Designing a minibinder against a Limnothrix DUF3349 protein

A single tryptophan, the only one in the target sequence, lies in a helix near the C-terminus, at a largely helical site that also includes a tyrosine, a glutamine and several glutamates. The target was a DUF3349 domain-containing protein from Limnothrix, possibly just one domain of it, and the binder had 68 residues. All structures and binding outcomes here were computed, and none came from an assay.

Target sequence: MLLPPAIRDYVKAQFPIEQQETVLGILVNYPQDPAATAHTEQVLMAALTLAGGNLGQLKAYVEVAIEDEAELLGWAAAEGMHP

Starting binder sequence: SLEEEMEKAFDEWLEEKGLGVSDSELEAFVRENLKKFGVSDEELEEKADKSLTEFIKKLQRLRLKAAQ

The two are predicted to dock like this:
């Protein structure tokens, strides 16, 4: 399963080089619906943004997304309103 | 239970620290308290991931409410 360039570029820019393969593995294993690829990209980018380059936080936000994508997306939107 | 002890500790910690805790402070809190409550090194990562997920939910919900 291929990750979009935007996600791969974000990972390269924000995570330490020694963690990048682990990060990509987490994202590749995210449950995906081929009919909703743009939605999945939005969710993964939200989780990455919330994590701010922190692997432990990324793991937690990905777990939240698996349980409730709408809630994760709401937090990401609120974060954009409050730094 | 472990879940109850962790939740009580988390509520007390947040009351002391406030909602502006850092990512690293939260991770340290989770790991330190799991060890305190007797979680083995072998189980630590799995239980820390689970606790962190639950506490991030609670923290983010509190932060969102406070911003309203």
């Amino acid at each position: 399963m291929l990750l979009p360039p935007a996600i791969r570029d974000y990972v390269k820019a924000q995570f330490p080089i020694e963690q990048q393969e682990t990060v990509l593995g987490i994202l590749v294993n995210y449950p995906q619906d081929p009919a909703a690829t743009a939605h999945t990209e939005q969710v993964l980018m939200a989780a990455l943004t919330l994590a701010g380059g922190n692997l432990g936080q990324l793991k937690a936000y990905v777990e939240v997304a698996i349980e409730d994508e709408a809630e994760l997306l709401g937090w990401a939107a609120a974060e954009g309103m409050h730094p | 239970s472990l879940e109850e002890e962790m939740e009580k500790a988390f509520d007390e910690w947040l009351e002391e620290k406030g909602l502006g805790v850092s990512d690293s402070e939260l991770e340290a809190f989770v790991r330190e308290n799991l060890k305190k409550f007797g979680v083995s090194d072998e189980e630590l990562e799995e239980k820390a991931d689970k606790s962190l997920t639950e506490f991030i939910k609670k923290l983010q919900r509190l932060r969102l409410k406070a911003a309203q």

The starting binder met the target mainly through its helix 3, with helix 2 reaching target Q57. Each variant made one edit to the template, meaning the best design up to that point, and was compared with it. All edits were to the binder.

L26A shortened a helix 2 leucine that only grazed target Q57. The predicted effect on binding was detrimental, and the variant could not be placed on the target with confidence. So light a contact hardly explains this, though the leucine may have helped support the binder's own helices.

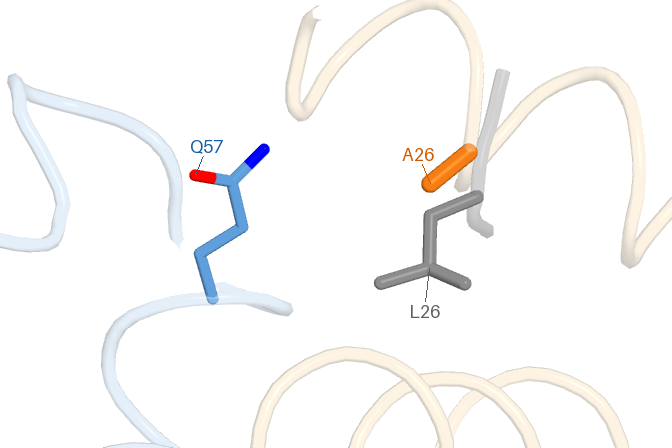
L26A beside target Q57, with the old side chain in gray, the new one in orange and the target's residues in blue. Throughout, dashed lines are the polar contacts of just the one model drawn; a bond that most other predictions lack is treated as absent in the text.

Q60N took one methylene out of a helix 3 glutamine that hydrogen-bonded to target Y61 and lay against target W75. Predicted binding worsened, and no reliable pose emerged. Asparagine keeps the amide but probably could not carry it far enough to reach the tyrosine.

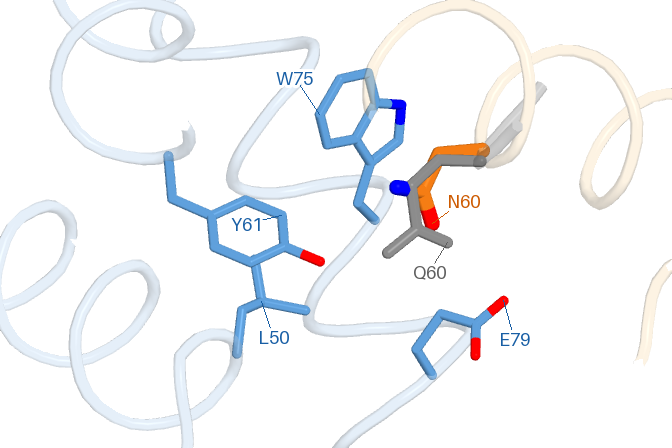
Q60N with target L50, Y61, W75 and E79.

L52M replaced a helix 3 leucine that rested on target G56. As modeled, the edit appeared to impair binding, leaving the binder's placement uncertain. Glycine exposes a flat stretch of helix backbone, which a branched leucine may cover better than a slender, flexible methionine.

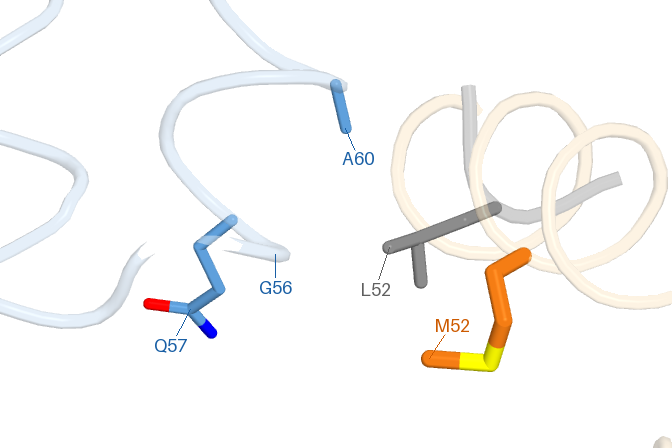
L52M with target G56, Q57 and A60.

I56K put a lysine in helix 3 where isoleucine had packed against target A60 and Y61. The result was a steep decline in predicted binding, with no trustworthy pose. The edit probably forced a charge onto a largely nonpolar patch while giving up a compact shape that fitted it.

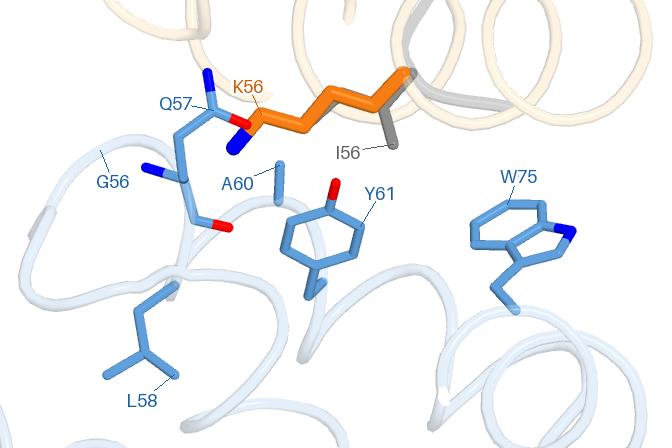
I56K laid onto the template's pose, with target G56, Q57, L58, A60, Y61 and W75.

Q60E swapped an acid for the amide of the binder glutamine that bonded to target Y61 and touched target W75. Predicted affinity fell relative to the template, and the docking was unresolved. Glutamate has the same reach, but it cannot donate a hydrogen bond, and its charge may be unwelcome near the target's own glutamates.

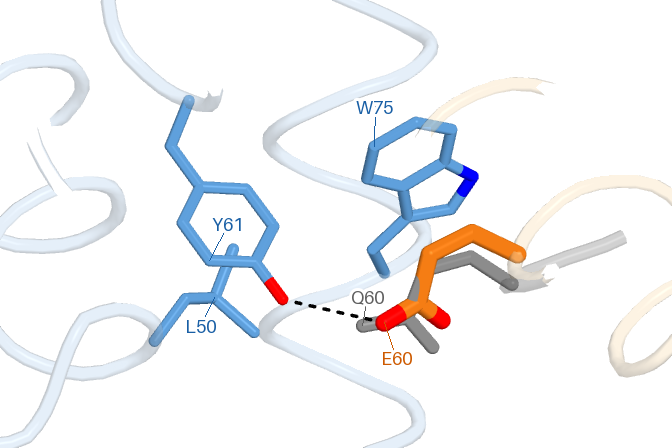
Q60E with target L50, Y61 and W75.

Q60V placed a short, branched hydrocarbon at the same position, in place of the glutamine's contacts with target Y61 and W75. It was a much worse binder in the prediction and had no dependable pose. Valine lacks both the length and the polar tip, which may be why it cost more than asparagine or glutamate.

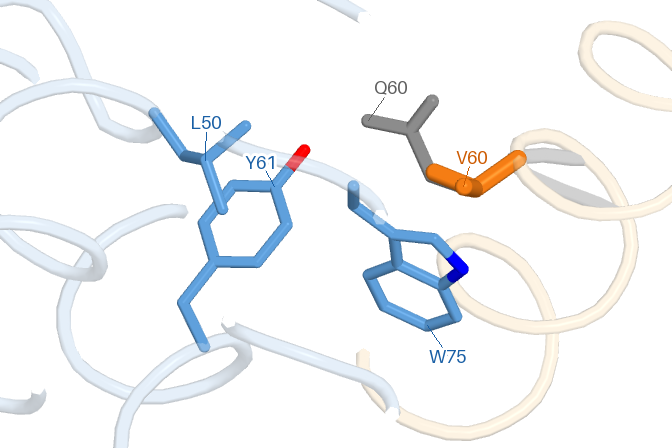
Q60V laid onto the template's pose, with target L50, Y61 and W75.

T53F introduced an aromatic ring in helix 3 where a small threonine had sat against target E63. The computed effect on binding was strongly detrimental, and the model settled on no convincing complex. The helices probably approach too closely here to admit a phenylalanine.

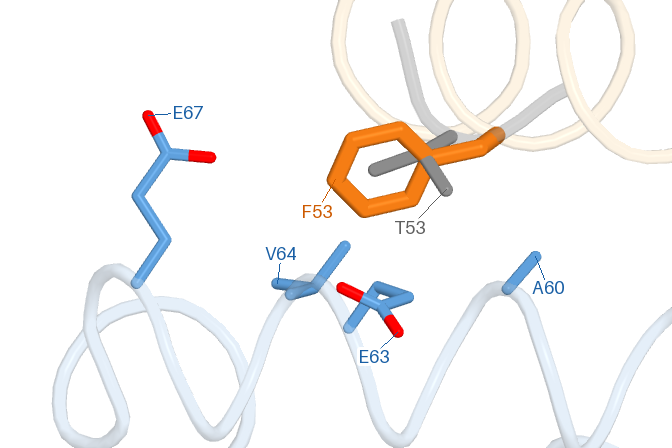
T53F with target A60, E63, V64 and E67.

K57Q neutralized a helix 3 lysine that lay across target V64 and W75 and formed a salt bridge with target E67. Predicted binding worsened sharply, and the pose became uncertain. Lysine offers a hydrocarbon stem for packing and a positive tip for pairing, and the loss of that charge is the likeliest cause.

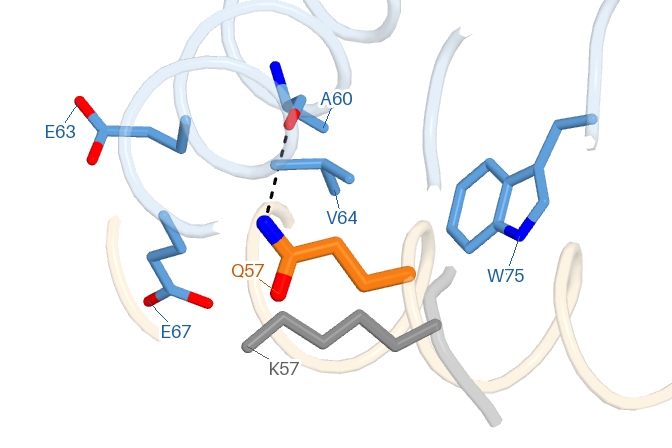
K57Q with target A60, E63, V64, E67 and W75.

D23N turned a helix 2 aspartate, which packed against target Q57, into its amide. In the model this appeared to enhance binding. The asparagine hydrogen-bonded to the backbone of target L50 and A51, kept the packing on target Q57 and added a backbone hydrogen bond with that residue. Carbonyls near the end of a helix often have room for a donor, which asparagine can supply and aspartate cannot. D23N entered the template.

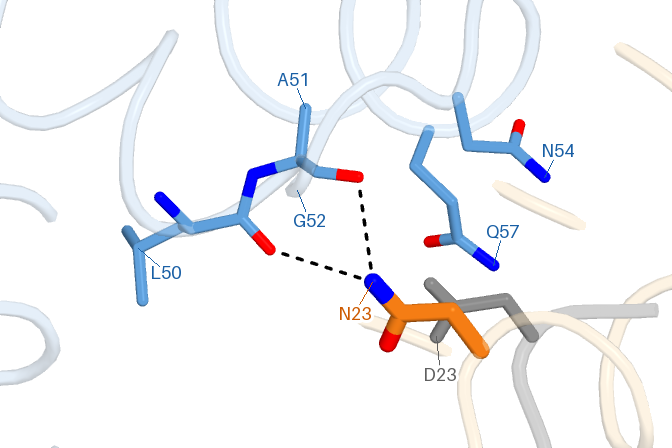
D23N with target L50, A51, G52, N54 and Q57.

R61K exchanged one positive residue for another in helix 3, where the arginine formed a salt bridge with target E71. What followed was a large decline in predicted binding, with no credible placement on the target. Charge alone was apparently insufficient, perhaps because arginine reaches farther and can engage a carboxylate through two nitrogens.

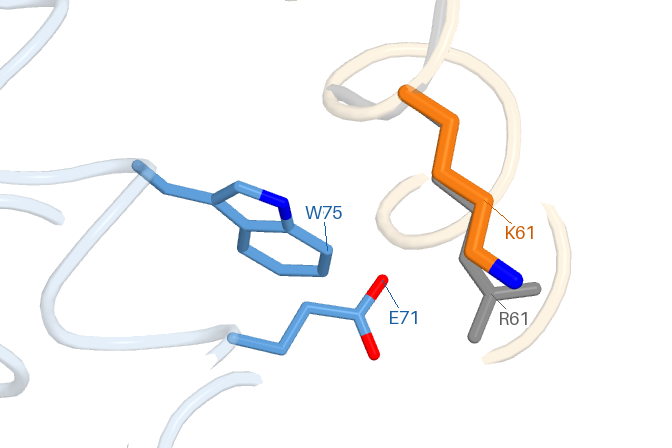
R61K with target E71 and W75.

E27D shortened a helix 2 glutamate that hydrogen-bonded to target N54, a loop residue. Predicted affinity rose greatly over that of the template. The aspartate kept the bond to target N54 and gained one to target Q57. The shorter, less mobile side chain probably held its carboxylate where both amides could reach it. E27D was carried forward alongside D23N.

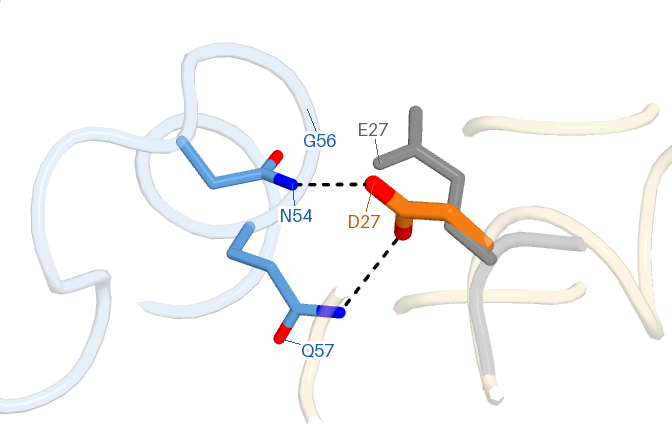
E27D with target N54, G56 and Q57.

Q60M offered a nonpolar side chain of similar length to the binder glutamine, which still bonded to target Y61 and leaned on target W75. The prediction was a far worse binder. Methionine packed against target W75 and E79, and binder I56 gained contact with target A60, but the bond to target Y61 was gone. Binder D27 also lost its bonds to target N54 and Q57, suggesting that the binder had shifted and that extra packing could not make up for the polar contacts.

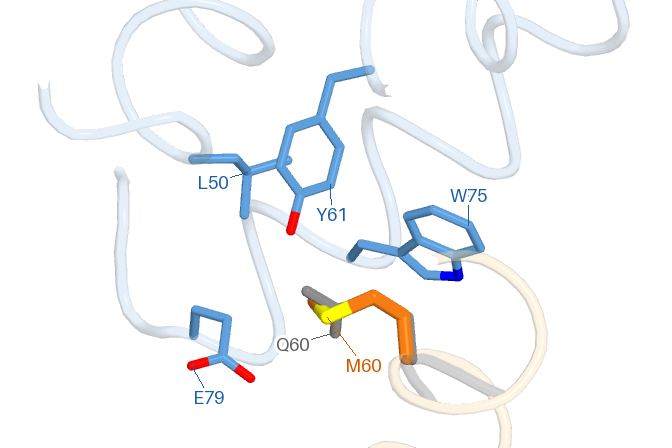
Q60M with target L50, Y61, W75 and E79.

N23T replaced the binder asparagine that bonded to the backbone of target L50 and A51 and engaged target Q57. The effect on modeled binding was severely detrimental. Threonine packed against and hydrogen-bonded to target Q57, but the bonds to target L50 and A51 disappeared, as did both of those made by binder D27. A short hydroxyl side chain probably could not span the gap to the backbone, and the two helix 2 residues seemed to depend on each other.

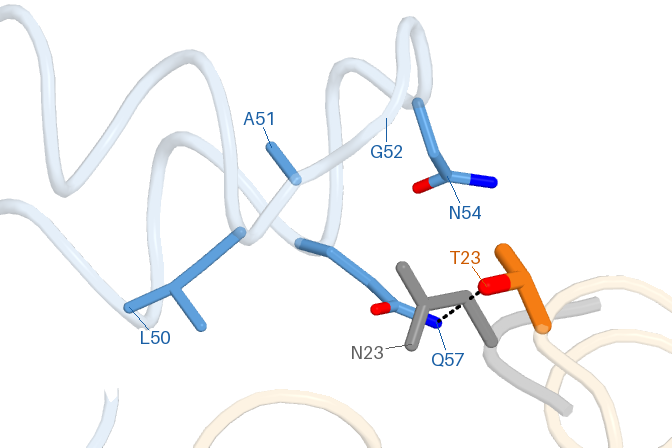
N23T with target L50, A51, G52, N54 and Q57.

K57Y put a tyrosine in place of the binder lysine that covered target V64 and W75 and paired with target E67. Computed binding worsened greatly. The ring preserved both packing contacts, but the salt bridge was lost. Together with K57Q, this suggested that the position needed its positive charge.

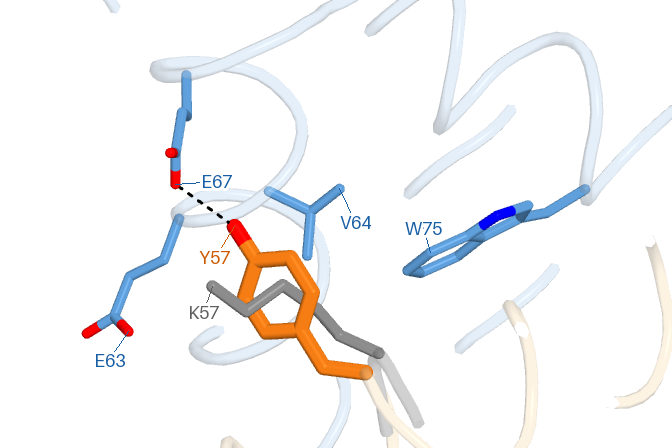
K57Y with target E63, V64, E67 and W75.

Q60L substituted leucine for the binder glutamine lying against target W75 and bonded to target Y61. The edit appeared to impair predicted binding badly, and no well-defined pose was found. All three nonpolar replacements here had cost more than the two polar ones, which points to hydrogen bonding as the glutamine's main contribution.

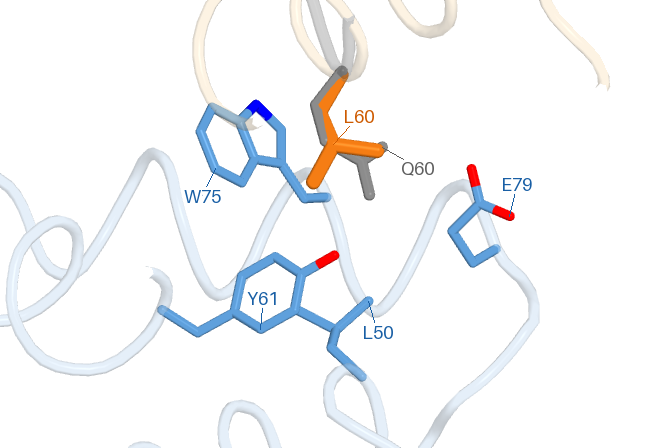
Q60L with target L50, Y61, W75 and E79.

T53V changed a hydroxyl to a methyl on the binder threonine, which in this template packed against target A60 and E63. This brought an improvement in predicted binding. Valine touched the same two residues, so the contacts alone did not explain the gain. A nonpolar group may suit the alanine and the glutamate's stem better, while valine, unlike phenylalanine, keeps the threonine's size. T53V joined D23N and E27D in the template.

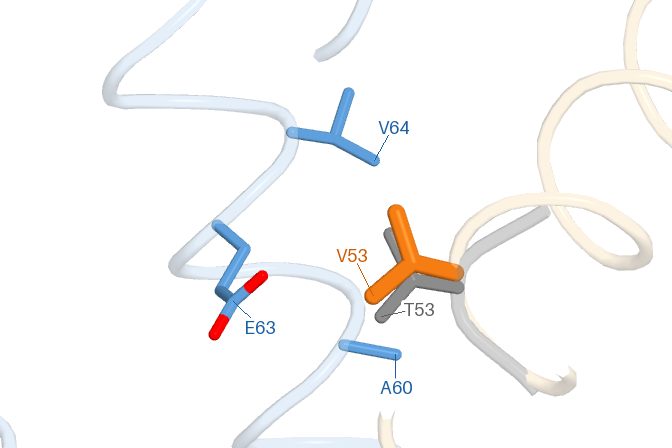
T53V with target A60, E63 and V64.

I56M removed the branch from the binder isoleucine, which now packed against target Y61 and W75. Expected affinity fell far below that of the template, and the binder's position could not be established. Since methionine is also nonpolar, shape seemed to matter, and neither it nor lysine has isoleucine's branch next to the backbone.

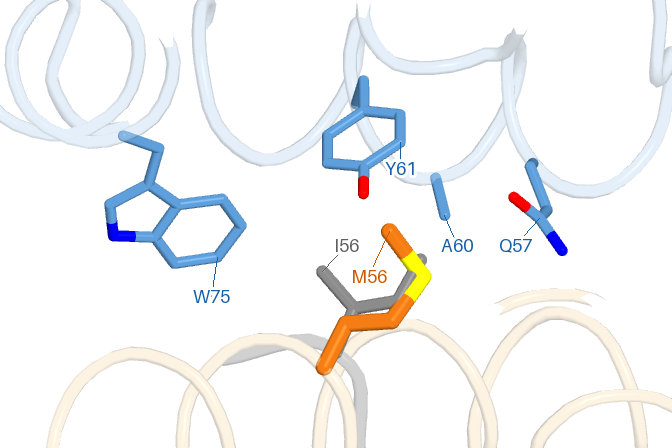
I56M with target Q57, A60, Y61 and W75.

I56T put a smaller, polar, branched residue in place of the isoleucine that touched target Y61 and W75. It was predicted to be a worse binder, though by less than the lysine and methionine variants had been. Threonine kept the packing on target Y61 and hydrogen-bonded to target Q57, but no longer reached target W75. Binder Q60 gained a hydrogen bond and binder R63 a salt bridge, both with target E79. Meanwhile binder N23 lost its backbone bond to target Q57, and binder D27 lost its bonds to target N54 and Q57. Keeping the branch may have limited the damage, but the new contacts apparently did not repay the lost ones.

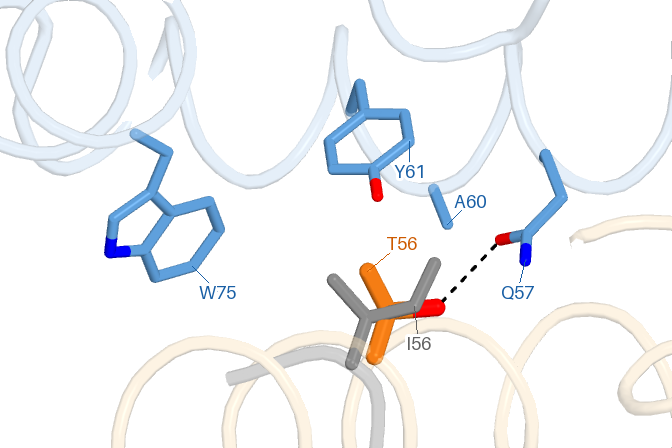
I56T with target Q57, A60, Y61 and W75.

The best design overall was D23N+E27D+T53V. It had a confidently modeled interface and was predicted to bind far better than the starting design, with E27D giving the largest of the three gains.

Final binder sequence: SLEEEMEKAFDEWLEEKGLGVSNSELDAFVRENLKKFGVSDEELEEKADKSLVEFIKKLQRLRLKAAQ

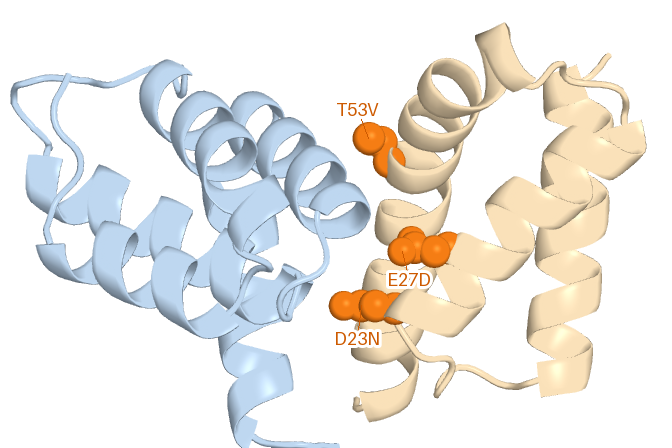
The final complex, with the target in pale blue, the binder in pale orange and the side chains that differ from the start as orange spheres.

For this target, the predictions favored a closely fitted polar anchor on binder helix 2. Position 23 did best with asparagine, bonding to the backbone of target L50 and A51, and position 27 with aspartate, bonding to target N54 and Q57. The bonds from binder D27 vanished in three poorer variants edited at other positions, so they are worth checking after any edit. Leucine was preferred to alanine at binder position 26 despite its faint contact.

Along binder helix 3, the predictions favored branched nonpolar residues: L52 on target G56 and A60, a small V53 on target A60 and E63, and I56 on target Y61 and W75. Beyond these they favored a full-length neutral amide, binder Q60, for target Y61, and two positive residues, binder K57 for target E67 and binder R61 for target E71. The final model also paired binder D49 with target K59 and packed binder L64 on target W75, but neither position was tested. The predictions argued against methionine at binder position 52, an aromatic ring at 53, unbranched or polar residues at 56, neutral residues at 57, anything shorter, acidic or nonpolar at 60, and lysine at 61.